Designing a minibinder against a Chitinophagaceae DUF2442 domain-containing protein

This site on the DUF2442 domain-containing protein from Chitinophagaceae posed a mixed chemical problem. Its strands offered backbone hydrogen bonds and its hydrophobic side chains offered packing, but acidic and basic residues lay close by, and covering those without a partner is costly. All structures and effects on binding were computed rather than measured.

Target sequence: MITSHNKYDAIENLIYNEGLKIQSLEFSPTYREMFIHLTNDATFVVRTHQYPNLKKASVQQLKNFSLIGNGAGIHWPEVDEDLSLKGFLKELNVSWSHKRKD

Starting binder, 72 residues: MEYVSGKIYNGYLGYLKTKKKSFVLYFKISDDNKTLKAYVNGKLIKEKKVDDAEEKAEEFIEEFIDELEKQQ

Computed backbone of the complex, before any changes:
């Protein structure tokens, strides 16, 4: 019997069933963008300053990060910030993808 | 068939579910905007050179999804 009670959405399937993880993180030269490289060679970008604890961080504090959960998330110990791959993907506007237009 | 994707920095990252199988799809737009690539579960399956990859991406994706569906 296939359970329908705990239906994974598309993001959850990418992470939990397909094992998608963060491979690396790079900052833009100005540190205003973070490039998040995934294990499937995909890359997405987020603005550093959309996260208040990162917004007020120094460059040295931003550089001091580590991947946690074998690539499930990123931890910045000096500014007490944790960001997750699931969180990053949820911020993408996934609902617009069903608009197979034109 | 259910297909969901979202725009990312270098293309589209998505998920396709059929009656039998599920696929992780990644459609890469090259940096020079001249090449489209389709990956299924991390493996490169199709590559196409085009004049404007951002403009042609949705057509490329639709063709690829149709091809995958025929193979089910």
């Amino acid at each position: 019997m296939i359970t329908s009670h705990n239906k994974y959405d598309a993001i959850e399937n990418l992470i939990y069933n397909e094992g998608l993880k963060i491979q690396s993180l790079e900052f833009s030269p100005t540190y205003r963008e973070m490039f998040i490289h995934l294990t499937n060679d995909a890359t997405f970008v987020v603005r550093t300053h959309q996260y208040p604890n990162l917004k007020k961080a120094s460059v040295q504090q931003l550089k001091n990060f580590s991947l946690i959960g074998n690539g499930a998330g990123i931890h910045w110990p000096e500014v007490d910030e944790d960001l997750s791959l699931k969180g990053f993907l949820k911020e993408l506007n996934v609902s617009w993808s069903h608009k197979r237009k034109d | 068939m259910e297909y969901v994707s979202g725009k990312i920095y270098n293309g589209y990252l998505g998920y396709l579910k059929t009656k039998k199988k599920s696929f992780v799809l990644y459609f890469k737009i090259s940096d020079d905007n001249k090449t489209l690539k389709a990956y299924v579960n991390g493996k490169l399956i199709k590559e196409k050179k085009v004049d404007d990859a951002e403009e042609k991406a949705e057509e490329f994706i639709e063709e690829f999804i149709d091809e995958l569906e025929k193979q089910q």

The binder's first strand lay along the target strand around H98. In the following loop, Y9 paired its backbone with target T43, while the second and third strands reached target L14, E18 and D41. This design was the first baseline, and any candidate that improved on the baseline replaced it.

The first candidate was K7Q/N10L. K7 in the first strand grazed target L92, and loop residue N10 packed against target T43 and hydrogen-bonded to its backbone. Introduced into the binder, the pair gave a lower predicted affinity. No reliable pose emerged, so blaming a lost asparagine hydrogen bond remained a guess.

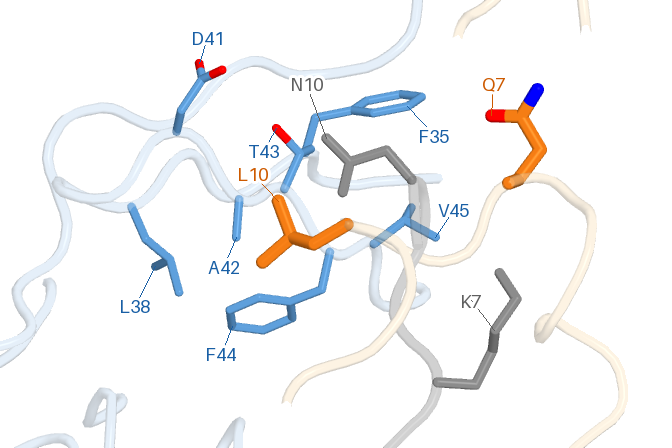
K7Q/N10L laid onto the earlier pose near target D41 to V45, with old side chains gray, new ones orange and target residues blue. Here and below, any dashes link polar atoms that lie close in one sampled model; the discussion ignores those that don't recur across predictions.

M1W changed the start of the first strand, where methionine had no lasting contact. Introducing it increased predicted affinity, and it entered the baseline. Tryptophan lay against target K99 and K101 and paired its backbone with K101, while binder S5 paired with target S97. The broad ring probably steadied the strand by resting on the lysines' hydrocarbon stems.

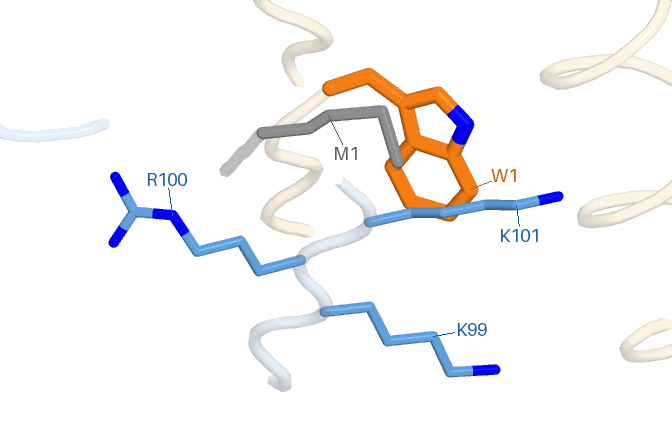
M1W beside target K99, R100 and K101.

In V4A/Y26F, the first-strand valine had touched target A10, W96 and H98, and the third-strand tyrosine target D41 and A42. With both mutations, the binder was predicted to bind more tightly, and both were kept. A4 retained only target W96, F26 kept the tyrosine's partners, and binder W1 lost its lysine contacts. Binder N10 gained hydrogen bonds to the target backbone at D41 and T43, suggesting a better-seated loop.

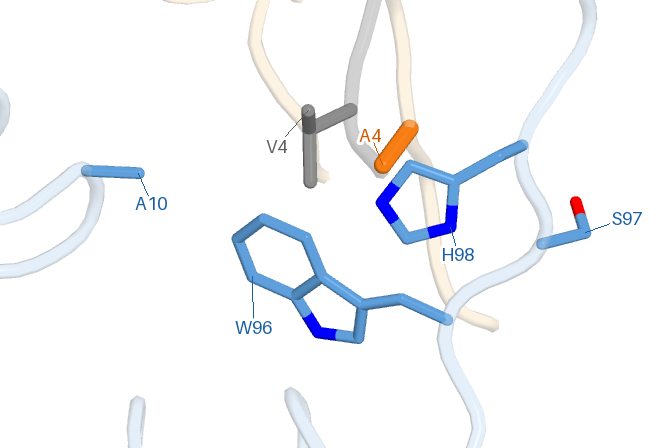
V4A with target A10, W96, S97 and H98.

S5Q/G6I altered first-strand neighbours: S5 paired with target S97, and G6 skimmed target L92 and W96. Together they compromised modelled affinity. Q5 preserved the pairing and I6 reached target W96, but binder I8 and L13 lost target L92, and L13 also lost target F44. Disturbed hydrophobic packing may have outweighed the gain.

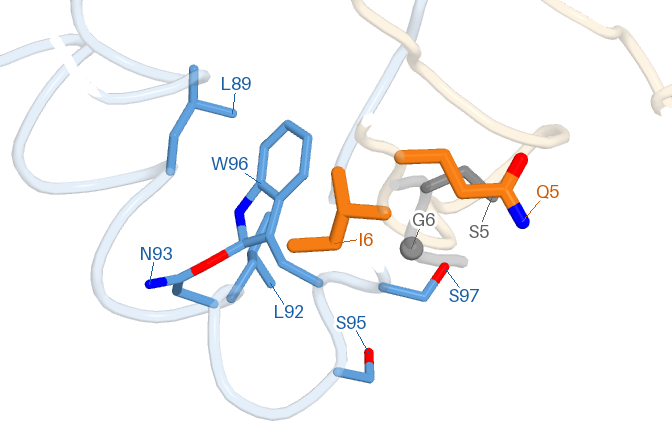
S5Q/G6I near target L92, W96 and S97.

S5Q/L13M combined the same glutamine with a mutation of second-strand L13, which touched target A42, F44 and L92. Introducing the pair greatly decreased predicted affinity. Q5 still paired with target S97, but M13 traded the leucine's partners for target L14, and binder Y15 lost target W96. Methionine apparently fitted poorly in these surroundings.

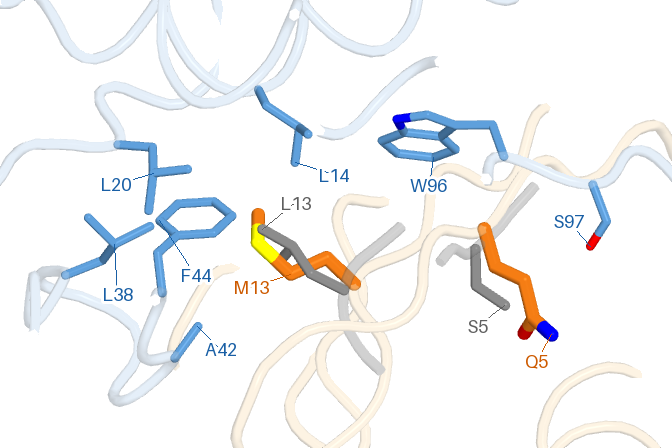
S5Q/L13M with target L14, A42, F44 and S97.

A4L/E69R replaced an alanine resting on target W96 and a helix glutamate with no regular partner. With these in place, the binder was expected to bind more loosely. L4 added target K99, and R69 formed a salt bridge with target D102 but also approached target R100. Repulsion between the arginines was one possible cause.

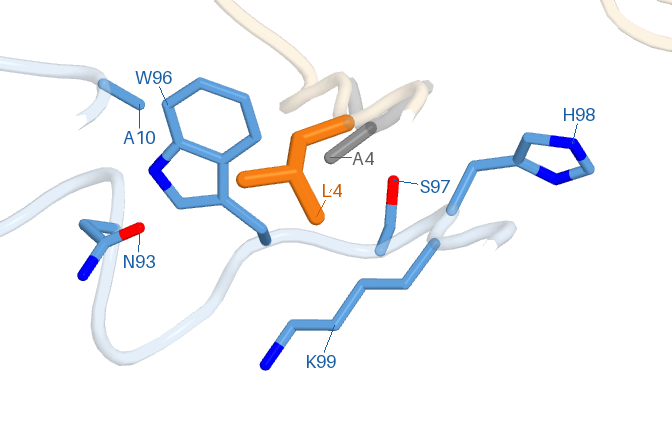
A4L near target W96, H98 and K99.

G6F/G14S replaced two strand glycines, G6 brushing target L92 and W96 and G14 brushing target L14. The pair gave a weaker computed affinity. F6 met target I11 and V94, while S14 added nothing. Binder S5 lost its pairing with target S97, and packing on target L92 was lost, perhaps because the bulky ring displaced the strand.

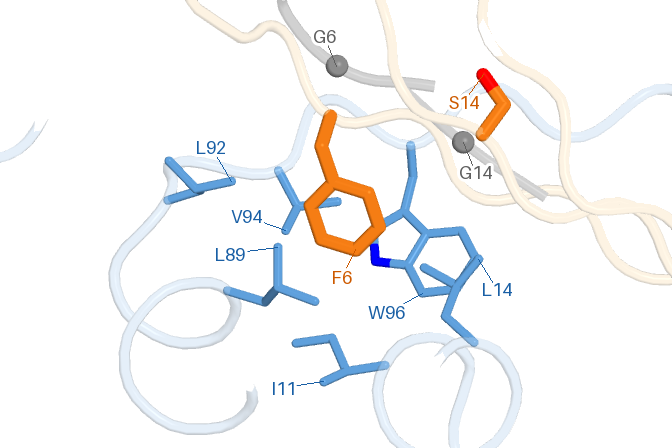
G6F/G14S with target I11, L14, V94 and W96.

G6I/I8V/V24A/N41K revisited the lightly engaged G6. Of the others, I8 touched target A42, F44 and L92, third-strand V24 touched target L14 and E18, and loop residue N41 hydrogen-bonded to target E18. Introducing all four increased predicted affinity, making a new baseline. I6 lay against target N93 and W96, V8 kept target F44, and A24 kept target E18, with which K41 formed a salt bridge. Binder W1 also regained target K99 and K101. The charge pair may have helped, and the smaller valine may have made room for I6, but neither effect was isolated.

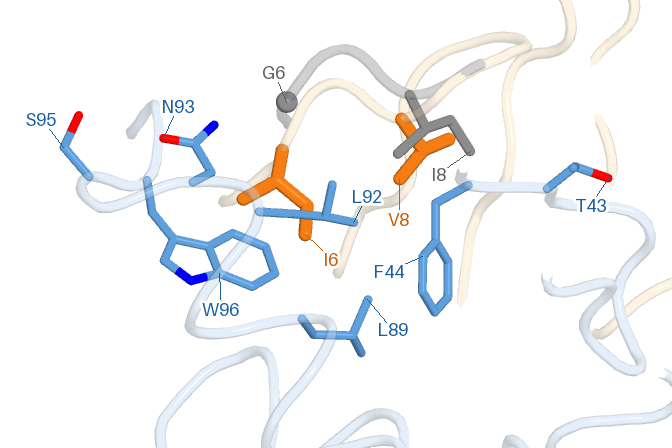
G6I and I8V with target F44, L92, N93 and W96.

E58N removed a helix carboxylate that formed a salt bridge with target K99. Once it was made, the binder bound more loosely in the prediction. N58 found no stable partner, and binder W1 slipped away from target K101. A negative charge seemed useful opposite this basic stretch.

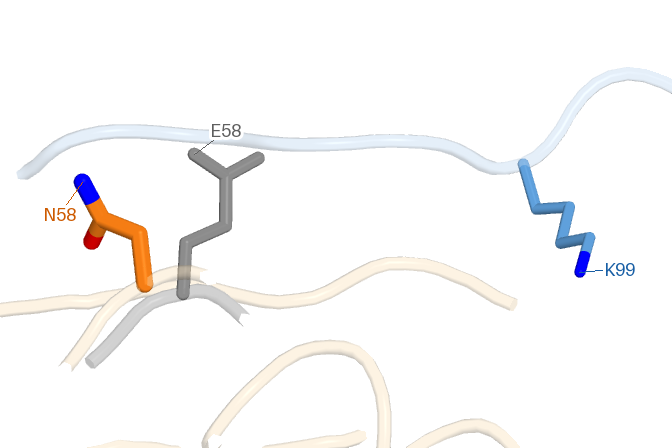
E58N and target K99.

W1M/V8I/F26Y/E62D restored three starting residues and shortened a helix acid. W1 had covered target K99 to K101, V8 target F44, and F26 target D41 and A42, while E62 bridged to target K99. The set gave a severely compromised predicted affinity. M1 kept only target R100 and D62 lost the salt bridge, although I8 broadened its contacts and Y26 kept the same partners. The damage could not be assigned to one mutation.

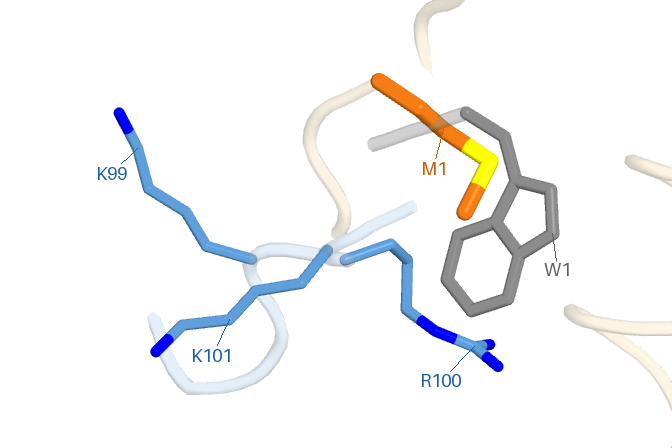
W1M beside target K99, R100 and K101.

F26Y alone added a hydroxyl to the ring lying on target D41 and A42. Introducing it sharply decreased modelled affinity. The ring kept both contacts, but binder N10 no longer packed against target A42 and T43. The hydroxyl may have crowded the loop or been costly to strip of water.

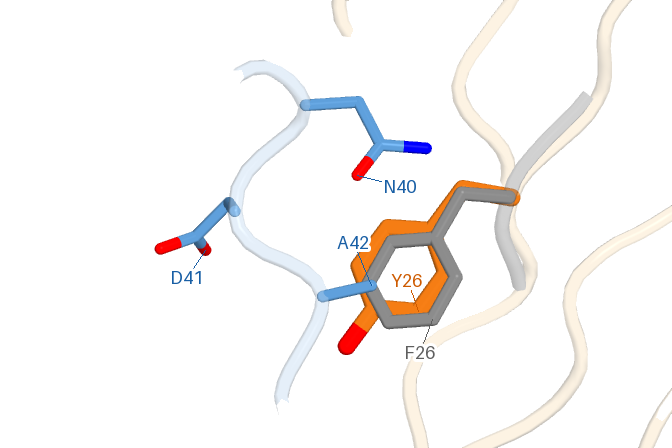
F26Y with target N40, D41 and A42.

S5Q/K17E changed the serine paired with target S97 and a second-strand lysine lacking a steady contact. With both, the binder was predicted to bind more tightly, and the baseline advanced. Q5 kept the backbone bond, E17 only grazed target N13, and binder I6 gained target S95. These small differences did not clearly explain the improvement.

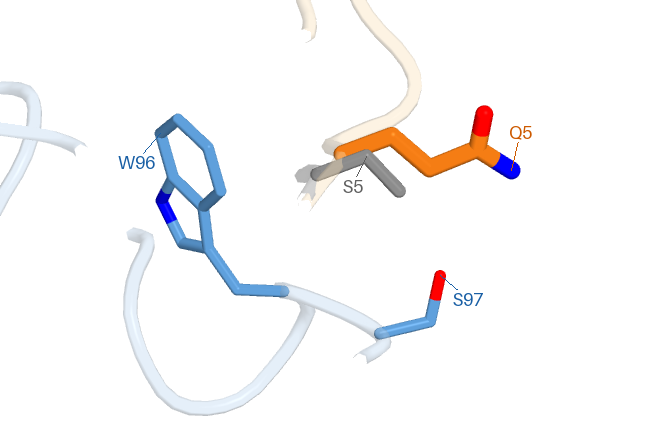
S5Q beside target W96 and S97.

A24H enlarged a small residue touching target E18. Introduced into the binder, it gave a much poorer computed affinity. Histidine hydrogen-bonded to the backbone of target N13 and touched target N17 and E18, but the pose moved and binder W1 lost target R100 and K101. The local gains apparently came at the expense of the overall fit.

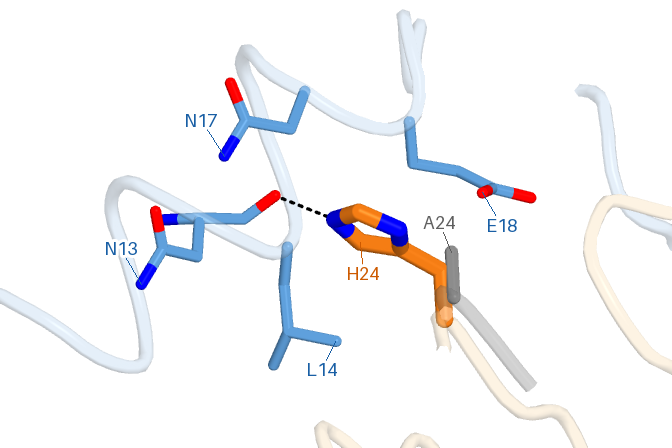
A24H among target N13, L14, N17 and E18.

K28I replaced the third-strand lysine that formed a salt bridge with target D41. Introducing it decreased predicted affinity. Isoleucine made no lasting contact and the other contacts were unchanged, which pointed to the missing charge pair.

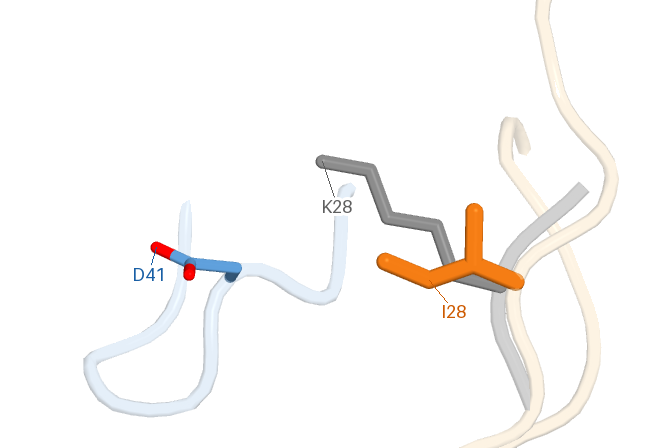
K28I and target D41.

In Y9H/E17G, the loop tyrosine had covered target F35, T43 and V45, while E17 scarcely met target N13. With these mutations, the binder was expected to bind far more loosely. H9 kept the backbone bond to target T43 but lost target F35, G17 had no steady partner, and binder W1 lost contacts too. Both a smaller, more polar ring and a more flexible strand could have contributed.

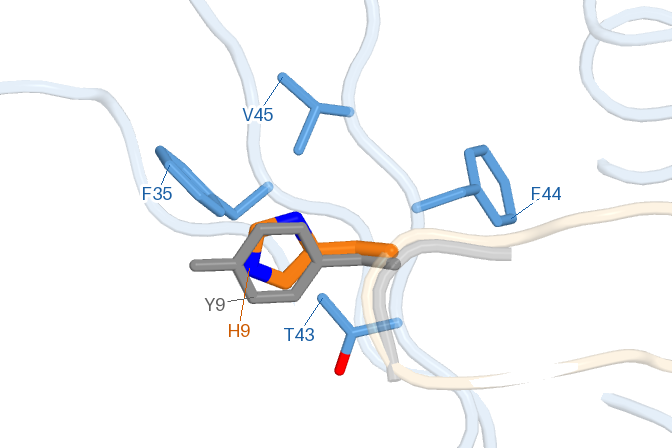
Y9H with target F35, T43, F44 and V45.

W1M/Q5I/Y9S/A24L spanned the interface. W1 had rested on target K99 to K101, Q5 paired with target S97, Y9 covered target F35, T43 and V45, and A24 touched target E18. The combination gave a reduced predicted affinity. M1 disengaged, I5 paired with target S95 instead, and L24 added target L14. S9 hydrogen-bonded to target T43 but lacked the ring's packing. Lost aromatic contacts and a slipped strand were plausible causes.

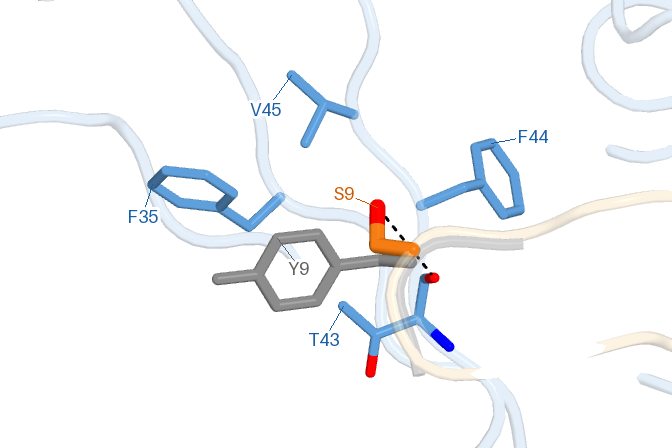
Y9S with target F35, T43, F44 and V45.

I6S/F26M replaced the isoleucine on target L92, S95 and W96 and the ring on target D41 and A42. Introducing the pair greatly decreased computed affinity. Neither new residue held a contact, the binder shifted, and its V8 left target F44. The two hydrophobic residues had probably helped fix the pose.

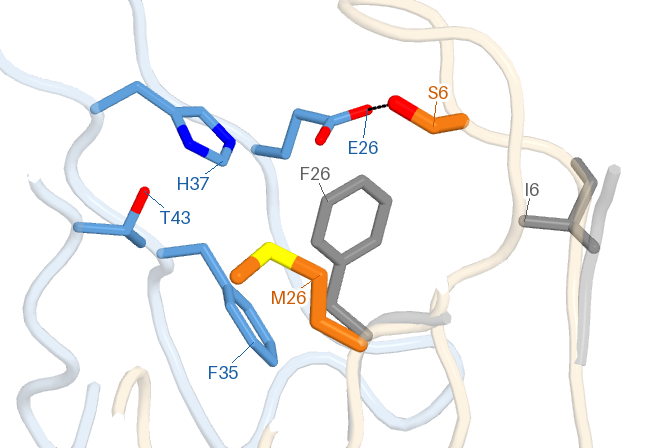
I6S/F26M, with the old binder laid onto the new pose, near target E26, F35, H37 and T43.

L13M was tried alone, with the leucine now touching target L14 and L20. Once it was made, the binder was predicted to bind more tightly, and the mutation was kept. Methionine reached target L20, L38, L89 and W96, its flexible chain apparently suiting this hydrophobic cluster. S5Q/L13M had fared very poorly earlier, yet both were now present, so the intervening mutations had probably changed how position 13 fitted.

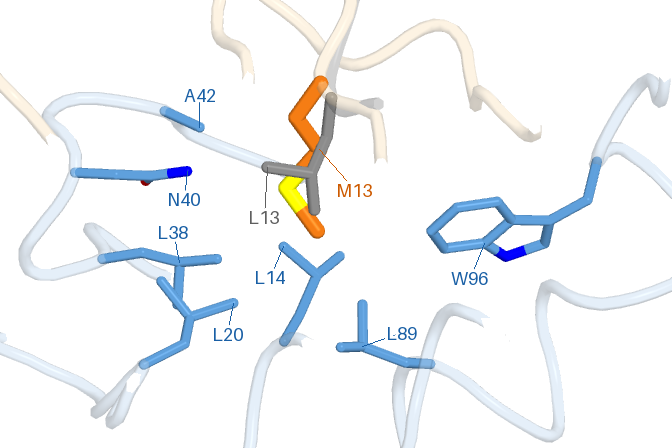
L13M among target L20, L38, L89 and W96.

That candidate was the best overall, carrying M1W/V4A/S5Q/G6I/I8V/L13M/K17E/V24A/Y26F/N41K. It was predicted to bind far better than the start, with a confidently modelled interface.

Final binder: WEYAQIKVYNGYMGYLETKKKSFALFFKISDDNKTLKAYVKGKLIKEKKVDDAEEKAEEFIEEFIDELEKQQ

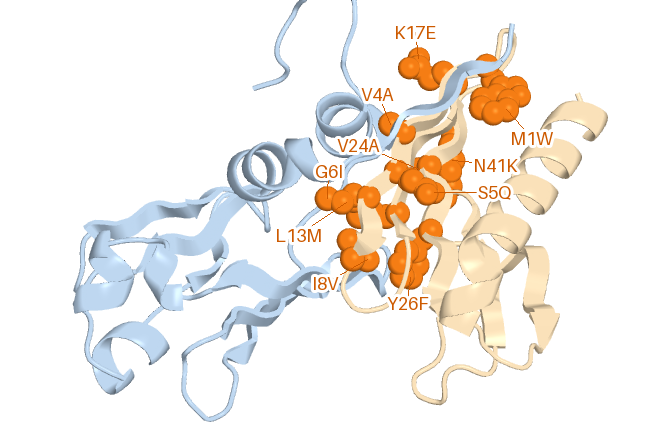
The final complex, with the target pale blue, the binder pale orange and side chains that differ from the start as orange spheres.

The predictions favored a binder whose first strand paired with target S97, K99 and K101, with tryptophan at position 1, and whose loop held target T43 through Y9 and N10. They favored phenylalanine over tyrosine at position 26, against target D41 and A42. The best hydrophobic centre combined binder I6, V8 and M13, flanked by alanines at 4 and 24, although I6 and M13 each appeared in unsuccessful combinations too. Around it, the preferred charges were complementary: binder K28 and K41 opposite target D41 and E18, and helix glutamates facing target K99 and K101. Candidates fared worse when they removed those salt bridges, shrank the ring at 9, enlarged the alanines, or put phenylalanine or serine at 6, though several of these mutations were seen only alongside others.